# Redesigning a nanobody against a Burkholderia DUF3892 protein

The target is a DUF3892 domain-containing protein from Burkholderia.

Target sequence: MGARLTMAAIQQIRCIKRTGQSARHEAISHIGGISPSHGARWKMDIPYVISELEAGRREFFIVVDGQAAEVTVAETPDGHKYLKTTRDTATLDCLLCLPECL

Starting nanobody, numbered sequentially along the chain: QVQLQESGGGLVQAGGSLRLSCTTSGRTSDVLRISWFRQAPGEEREFVGAISRVFGRTYYADSVKGRFTISRDNAKNTFYLQMNSLKTEDTAVYYCAAQNDAGGSDPEYVDYWGQGTQVTVSS

In silico complex, binder last:
């Protein structure tokens, strides 16, 4: 492999899949989107996404009001990891505004 | 359809500096990563570095780390390659490249290429 740079893949999250009744991050089981080059749909579970983000293998973003917002890993005081965006507020988790994946 | 135009190539003495520009136009909202590649005569295209358009994260090949810097000016839809401490082995045609689906550093993941600009480093 020539010991070359491994660059993070960059993917836009366009949809989520919910598993619960909560209005917060714990209700999200998957994120998904569409590859712009091939039109293929993709879907990834939250633990996998967190692993990929922490390893630097993937970057994810959403688009809010025409502006990109970075998706990052956050942690509750109990040590549970979850996804948030750089545009989240105290009352709004921007990922939860995305439509359900098909 | 994304168009890429490089500029800023030329002749420079070893140890010198040069800044290349890549102006992007067309449907640039689909572009996720801008990369720089180079090709010396008789060689395959070699990855130099990249910048993610959304976050500005940069990546560099080992051969250029610490000497080259990639930056952007979103207002001008322009990306830069600042090349410092140039060596004769940096002599090549430099290509700006765009990726809509950001794979690895392999040229096969490039969706659009610029025409290239020659950089010649003399001893």

All structures and binding outcomes here are computer predictions, not measurements.

## 1. A102S

Does A102S, in the binder's CDR3 loop, make it less effective? No, it is predicted to bind about equally well. Alanine touches target I10. Serine keeps that contact, reaches target A9 and hydrogen bonds to the I10 backbone. Burying a hydroxyl costs it bonds to water, which may cancel the gain. The starting design remains the parent sequence.

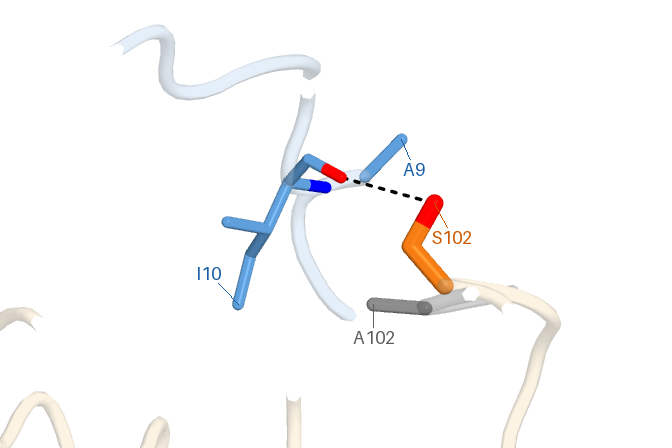
A102S beside target A9 and I10, with the old side chain gray, the new one orange and target residues blue. Dashes in these pictures mark polar contacts in a single prediction; the description keeps to bonds found in a majority of the models.

## 2. A102P

What does A102P do to binding strength? Predicted strength increases. Proline lies against target I10 just as alanine does, so the contacts do not explain the gain. Its ring restricts the backbone and may hold CDR3 in a suitable shape. A102P joins the parent sequence.

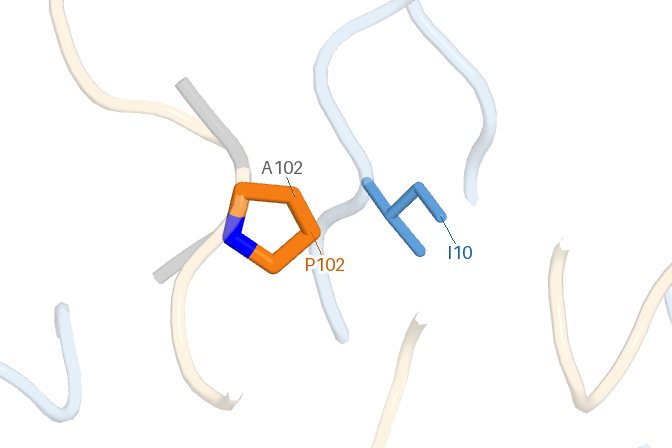
A102P beside target I10.

## 3. R33P

Can R33P, in CDR1, out-bind the parent sequence? No, it is predicted to fall far short. Arginine rests against target M7 and hydrogen bonds to the backbone of target A8. The proline design cannot be placed reliably on the target. Proline lacks arginine's reach and may also distort the loop. R33 stays.

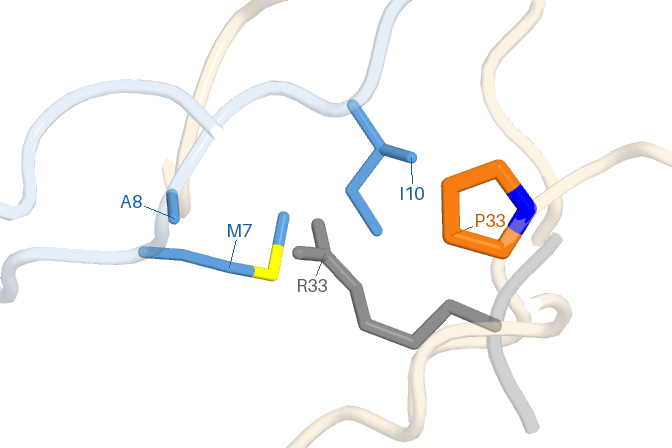
R33P with target M7, A8 and I10.

## 4. R33V

If we can afford only replacements that improve binding, does R33V qualify? It doesn't; predicted binding drops sharply, and no dependable complex emerges. Valine spares the backbone proline's constraint, so the likelier problem is losing arginine's contacts with target M7 and A8. We keep R33.

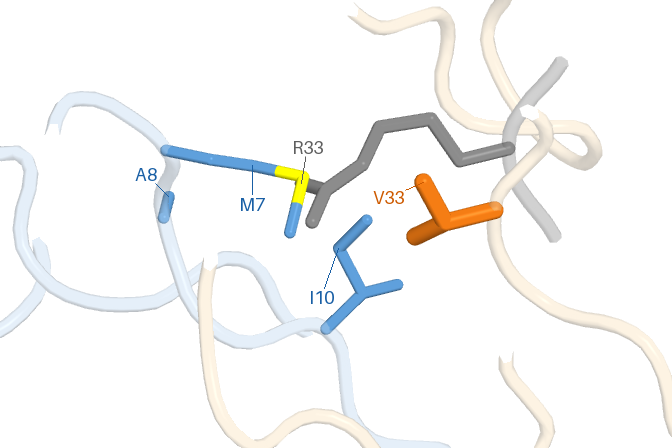
R33V with target M7, A8 and I10.

## 5. D101Y

Should we expect D101Y, in CDR3, to boost binding? No, expect a steep decline. Aspartate nestles against target P36 and S37, hydrogen bonding to S35, S37 and the S37 backbone. A compact carboxylate suits these donors, and a bulky aromatic ring probably does not, though this design's placement is uncertain. D101 stays.

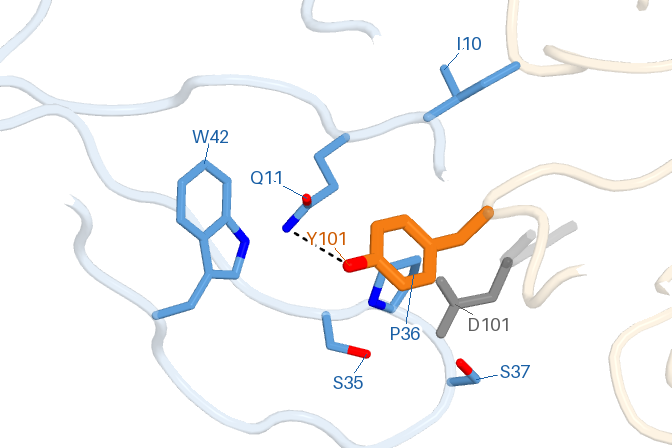
D101Y among target residues including S35, P36, S37 and W42.

## 6. R33F

Is R33F an upgrade or a downgrade? A predicted downgrade. Phenylalanine could in principle cover target M7, but its ring cannot reproduce arginine's hydrogen bond to target A8. With no trustworthy bound structure, that remains an inference. The parent sequence is unchanged.

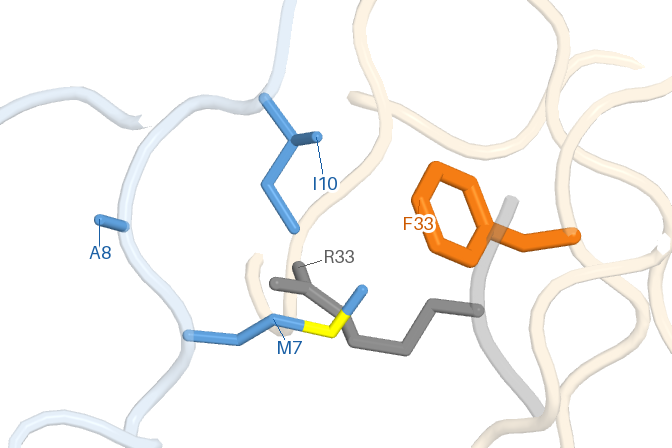
R33F with target M7, A8 and I10.

## 7. R33S

Does R33S make the binder less effective? Yes, far less effective in the prediction, with no clear binding position. Serine can donate a hydrogen bond but is probably too short to reach target A8 or cover M7 as arginine does. Polarity alone seems insufficient, and R33 stays.

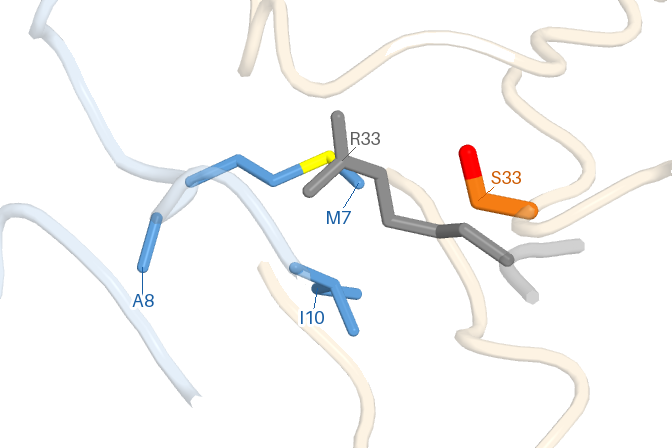
R33S with target M7, A8 and I10.

## 8. D101N

How does D101N affect binding strength? Computed strength decreases greatly, and the binder's placement becomes unreliable. Asparagine is nearly aspartate's size, but it is neutral and trades an acceptor oxygen for a donor group. Together with D101Y, this suggests that target S35 and S37 favor the carboxylate itself. We keep D101.

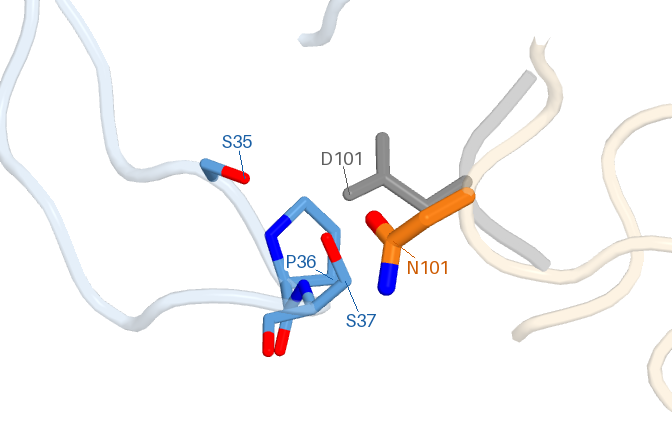
D101N laid onto the earlier design's pose, with target S35, P36 and S37.

## 9. P107F

Can P107F, in CDR3, out-bind the parent sequence? Yes, the prediction says it can. Both residues touch target M7, but phenylalanine offers a broader face, and aromatic rings pair well with methionine. Binder P102 also gains a backbone-to-backbone hydrogen bond with target I10. Either effect may contribute, and P107F is carried forward.

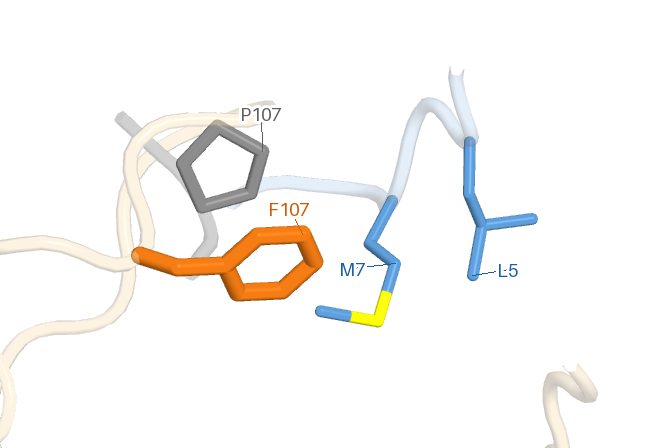
P107F with target L5 and M7, the old binder laid onto the new pose.

## 10. L32T

On a budget reserved for improvements, does L32T in CDR1 qualify? It doesn't; modelled binding goes far down. Leucine bridges target I10 and F61, whereas the shorter, more polar threonine reaches only I10.

The binder also shifts. Its D30, R33 and F37 gain contacts with target P36, I10 and L5, respectively. Meanwhile its F47 leaves target L5, and target E59 loses both its hydrogen bond with binder S52 and its contact with binder F55. Leucine's hydrophobic bridge may keep the interface aligned, and L32 stays.

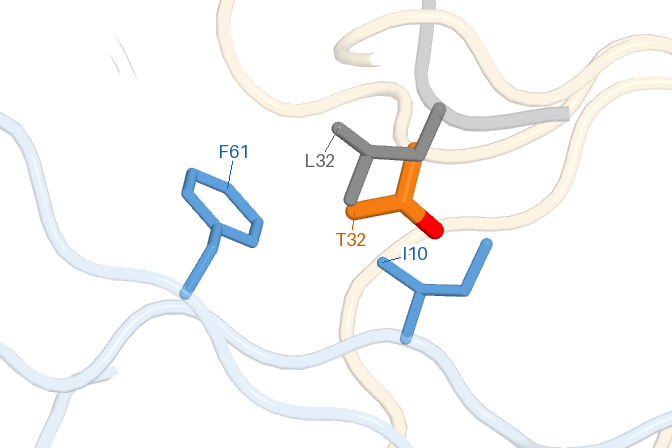
L32T beside target I10 and F61.

## 11. R33V

With F107 now in the binder, should we expect R33V to boost binding? No, again expect a large decline. Arginine still engages target M7 and the A8 backbone, and the valine design yields no credible complex. The phenylalanine beside M7 apparently cannot compensate, so R33 remains.

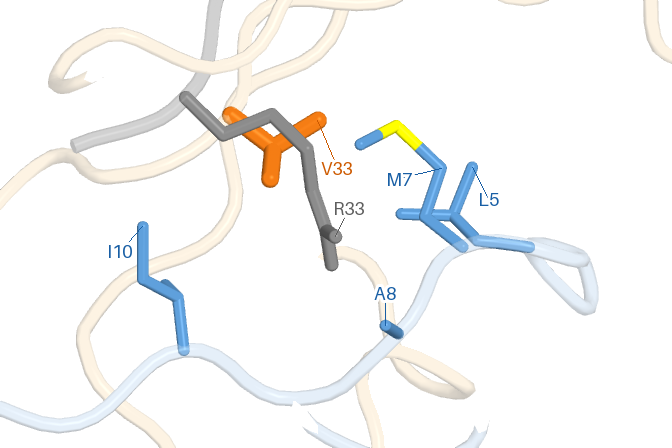
R33V with target L5, M7, A8 and I10.

## 12. F55Y

Is F55Y, in CDR2, an upgrade or a downgrade? A predicted upgrade. Phenylalanine lies against target E59, F60, F61 and E70. Tyrosine keeps the packing with E59 and E70, gives up the rest, and hydrogen bonds to the backbone of target F60 and V71. Its hydroxyl plausibly satisfies polar groups on these strands that a bare ring cannot. F55Y enters the parent sequence.

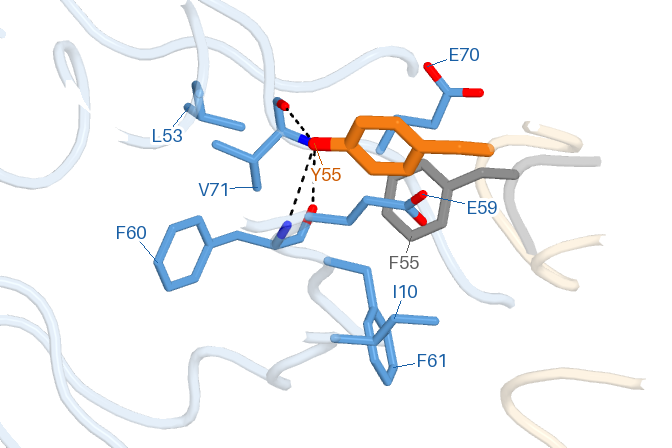
F55Y among target residues including E59, F60, F61, E70 and V71.

## 13. Y59V

Does Y59V, in the binder's CDR2, make it less effective? Yes, weaker binding is predicted. Valine still touches target L5 and M7 but lacks tyrosine's hydrogen bond to the target A8 backbone. Binder F47 and V54 lose touch with target M7 and A68, respectively, and binder R57 loses its bond to the target G56 backbone. A new contact between binder F107 and target T6 seems too little compensation. Y59 stays.

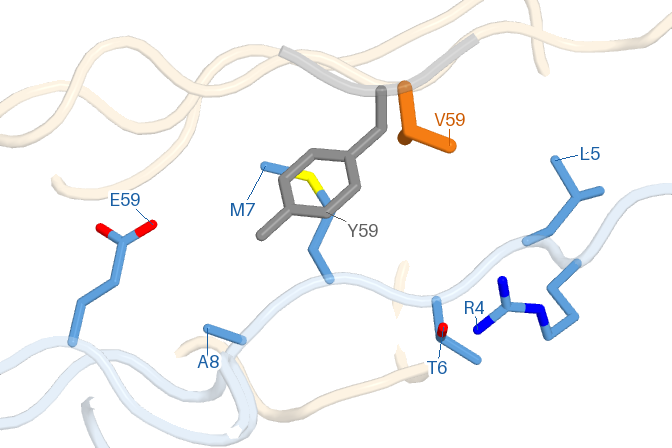
Y59V with target R4 through A8 and E59.

## 14. R57H

What does R57H, in CDR2, do to binding strength? Predicted strength decreases. Arginine hydrogen bonds to the backbone of target G56, while histidine instead touches and hydrogen bonds to target E59. The exchange may be a poor one because histidine is shorter and mostly uncharged, a likely drawback near an acidic residue. We keep R57.

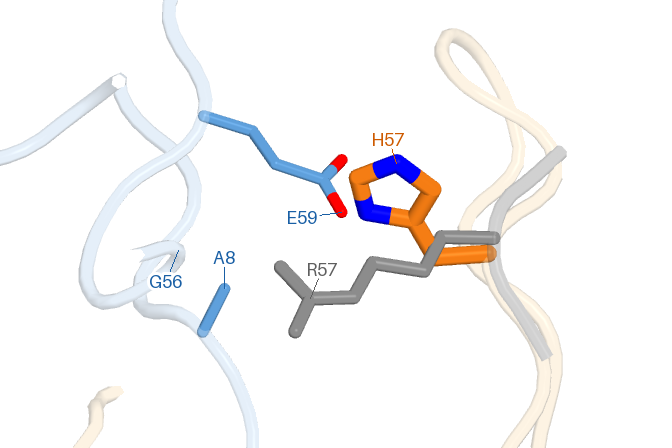
R57H with target A8, G56 and E59.

## 15. Y55L

Can Y55L out-bind the parent sequence? No, it is expected to fall short. Leucine preserves contact with target E59 and E70 but cannot make tyrosine's bonds to the backbone of target F60 and V71. Binder V54 also loses target E70. Although binder R57 gains a salt bridge with target E59, the losses appear to outweigh it. Y55 stays.

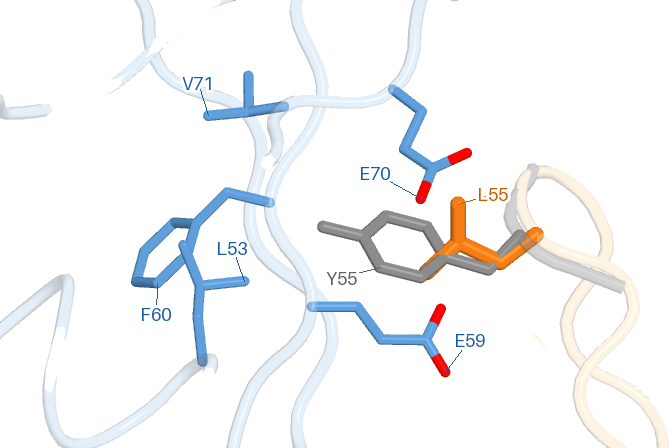
Y55L with target L53, E59, F60, E70 and V71.

## 16. P102L

If only improvements earn a place, does P102L qualify? It doesn't; computed binding goes down. Leucine touches target P36 as well as I10, but the backbone-to-backbone hydrogen bond with I10 disappears, as does the bond between binder D101 and target S35. Loop geometry seems to matter more here than added hydrophobic surface. P102 remains.

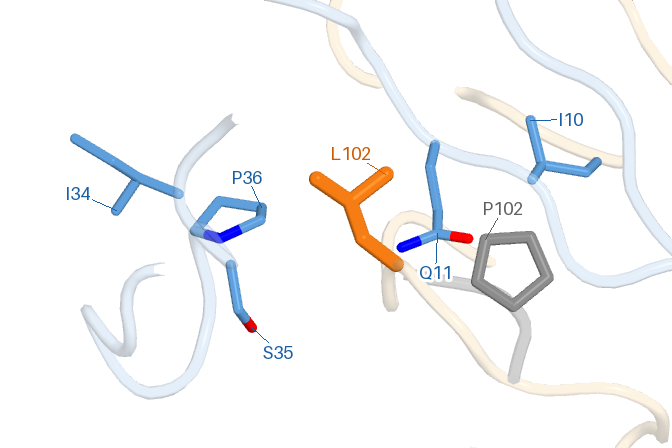
P102L with target residues including I10, S35 and P36, the old binder laid onto the new pose.

## 17. S52K

Should we expect S52K, in CDR2, to boost binding? No, expect a severe decline. Serine hydrogen bonds to target E59. Lysine would complement that charge, yet this design finds no convincing position on the target. The long side chain may simply not fit. S52 stays.

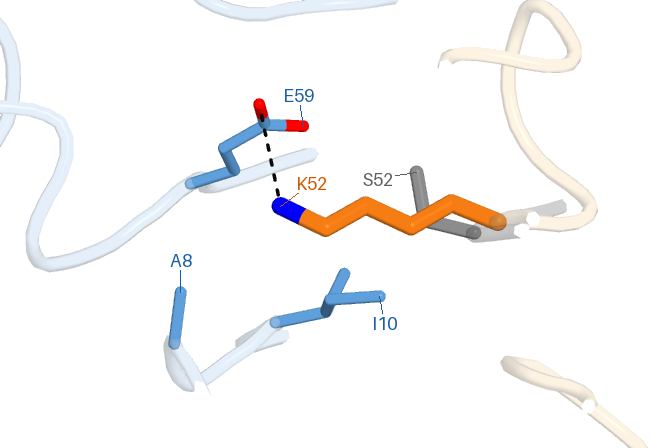
S52K with target A8, I10 and E59.

## 18. Y59F

Is the binder replacement Y59F an upgrade or a downgrade? A predicted downgrade. Phenylalanine retains target M7 but loses the L5 contact and the hydrogen bond to the A8 backbone. Only the hydroxyl is removed, and valine loses the same bond, so that bond probably matters. We keep Y59.

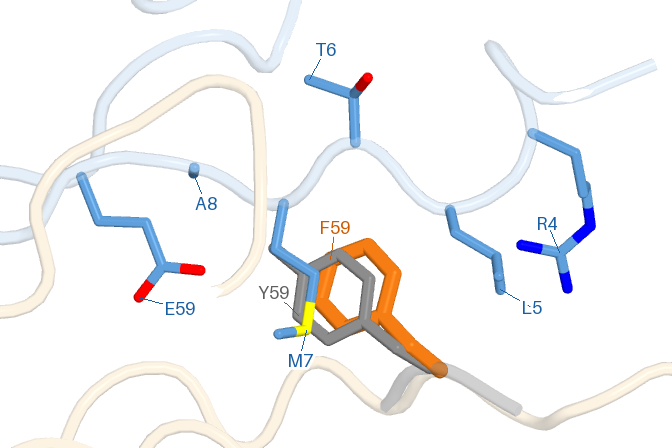
Y59F with target R4 through A8 and E59.

## What the predictions favor

The best design carries A102P, P107F and F55Y. It is predicted to bind far better than the starting nanobody, with a confidently modelled interface.

Final sequence: QVQLQESGGGLVQAGGSLRLSCTTSGRTSDVLRISWFRQAPGEEREFVGAISRVYGRTYYADSVKGRFTISRDNAKNTFYLQMNSLKTEDTAVYYCAAQNDPGGSDFEYVDYWGQGTQVTVSS

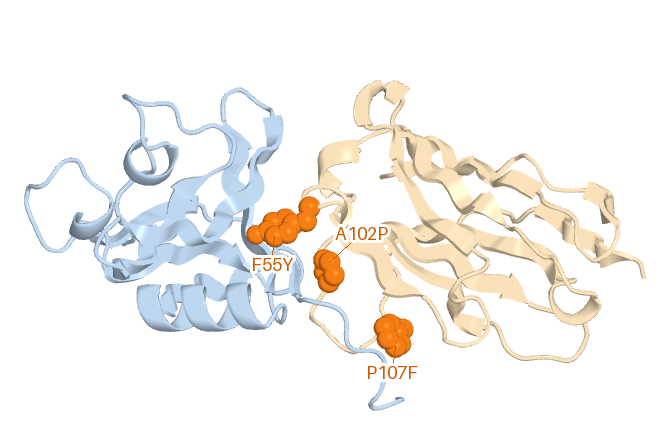
The final complex, with the target pale blue, the binder pale orange and side chains that differ from the start as orange spheres.

The predictions favor a binder that covers the target's hydrophobic side chains while hydrogen bonding to the nearby backbone. Around target L5 and M7, that means aromatic rings at binder positions 47, 59 and 107, although framework F47 is untested by replacement. Binder R33 and the Y59 hydroxyl both engage the target A8 backbone. Binder L32 bridges target I10 and F61, and binder Y55 reaches the backbone of target F60 and V71.

The polar sites favor a small serine at binder position 52 facing target E59, a long arginine at 57 reaching target G56, and aspartate at 101 facing target S35 and S37. Proline is the best residue tried at 102, perhaps because it shapes the loop against target I10.

The predictions argue most strongly against replacing binder R33 or D101, putting threonine at 32, or putting lysine at 52. They also discourage trading either of the hydrogen-bonding tyrosines, Y55 or Y59, for a purely hydrophobic side chain.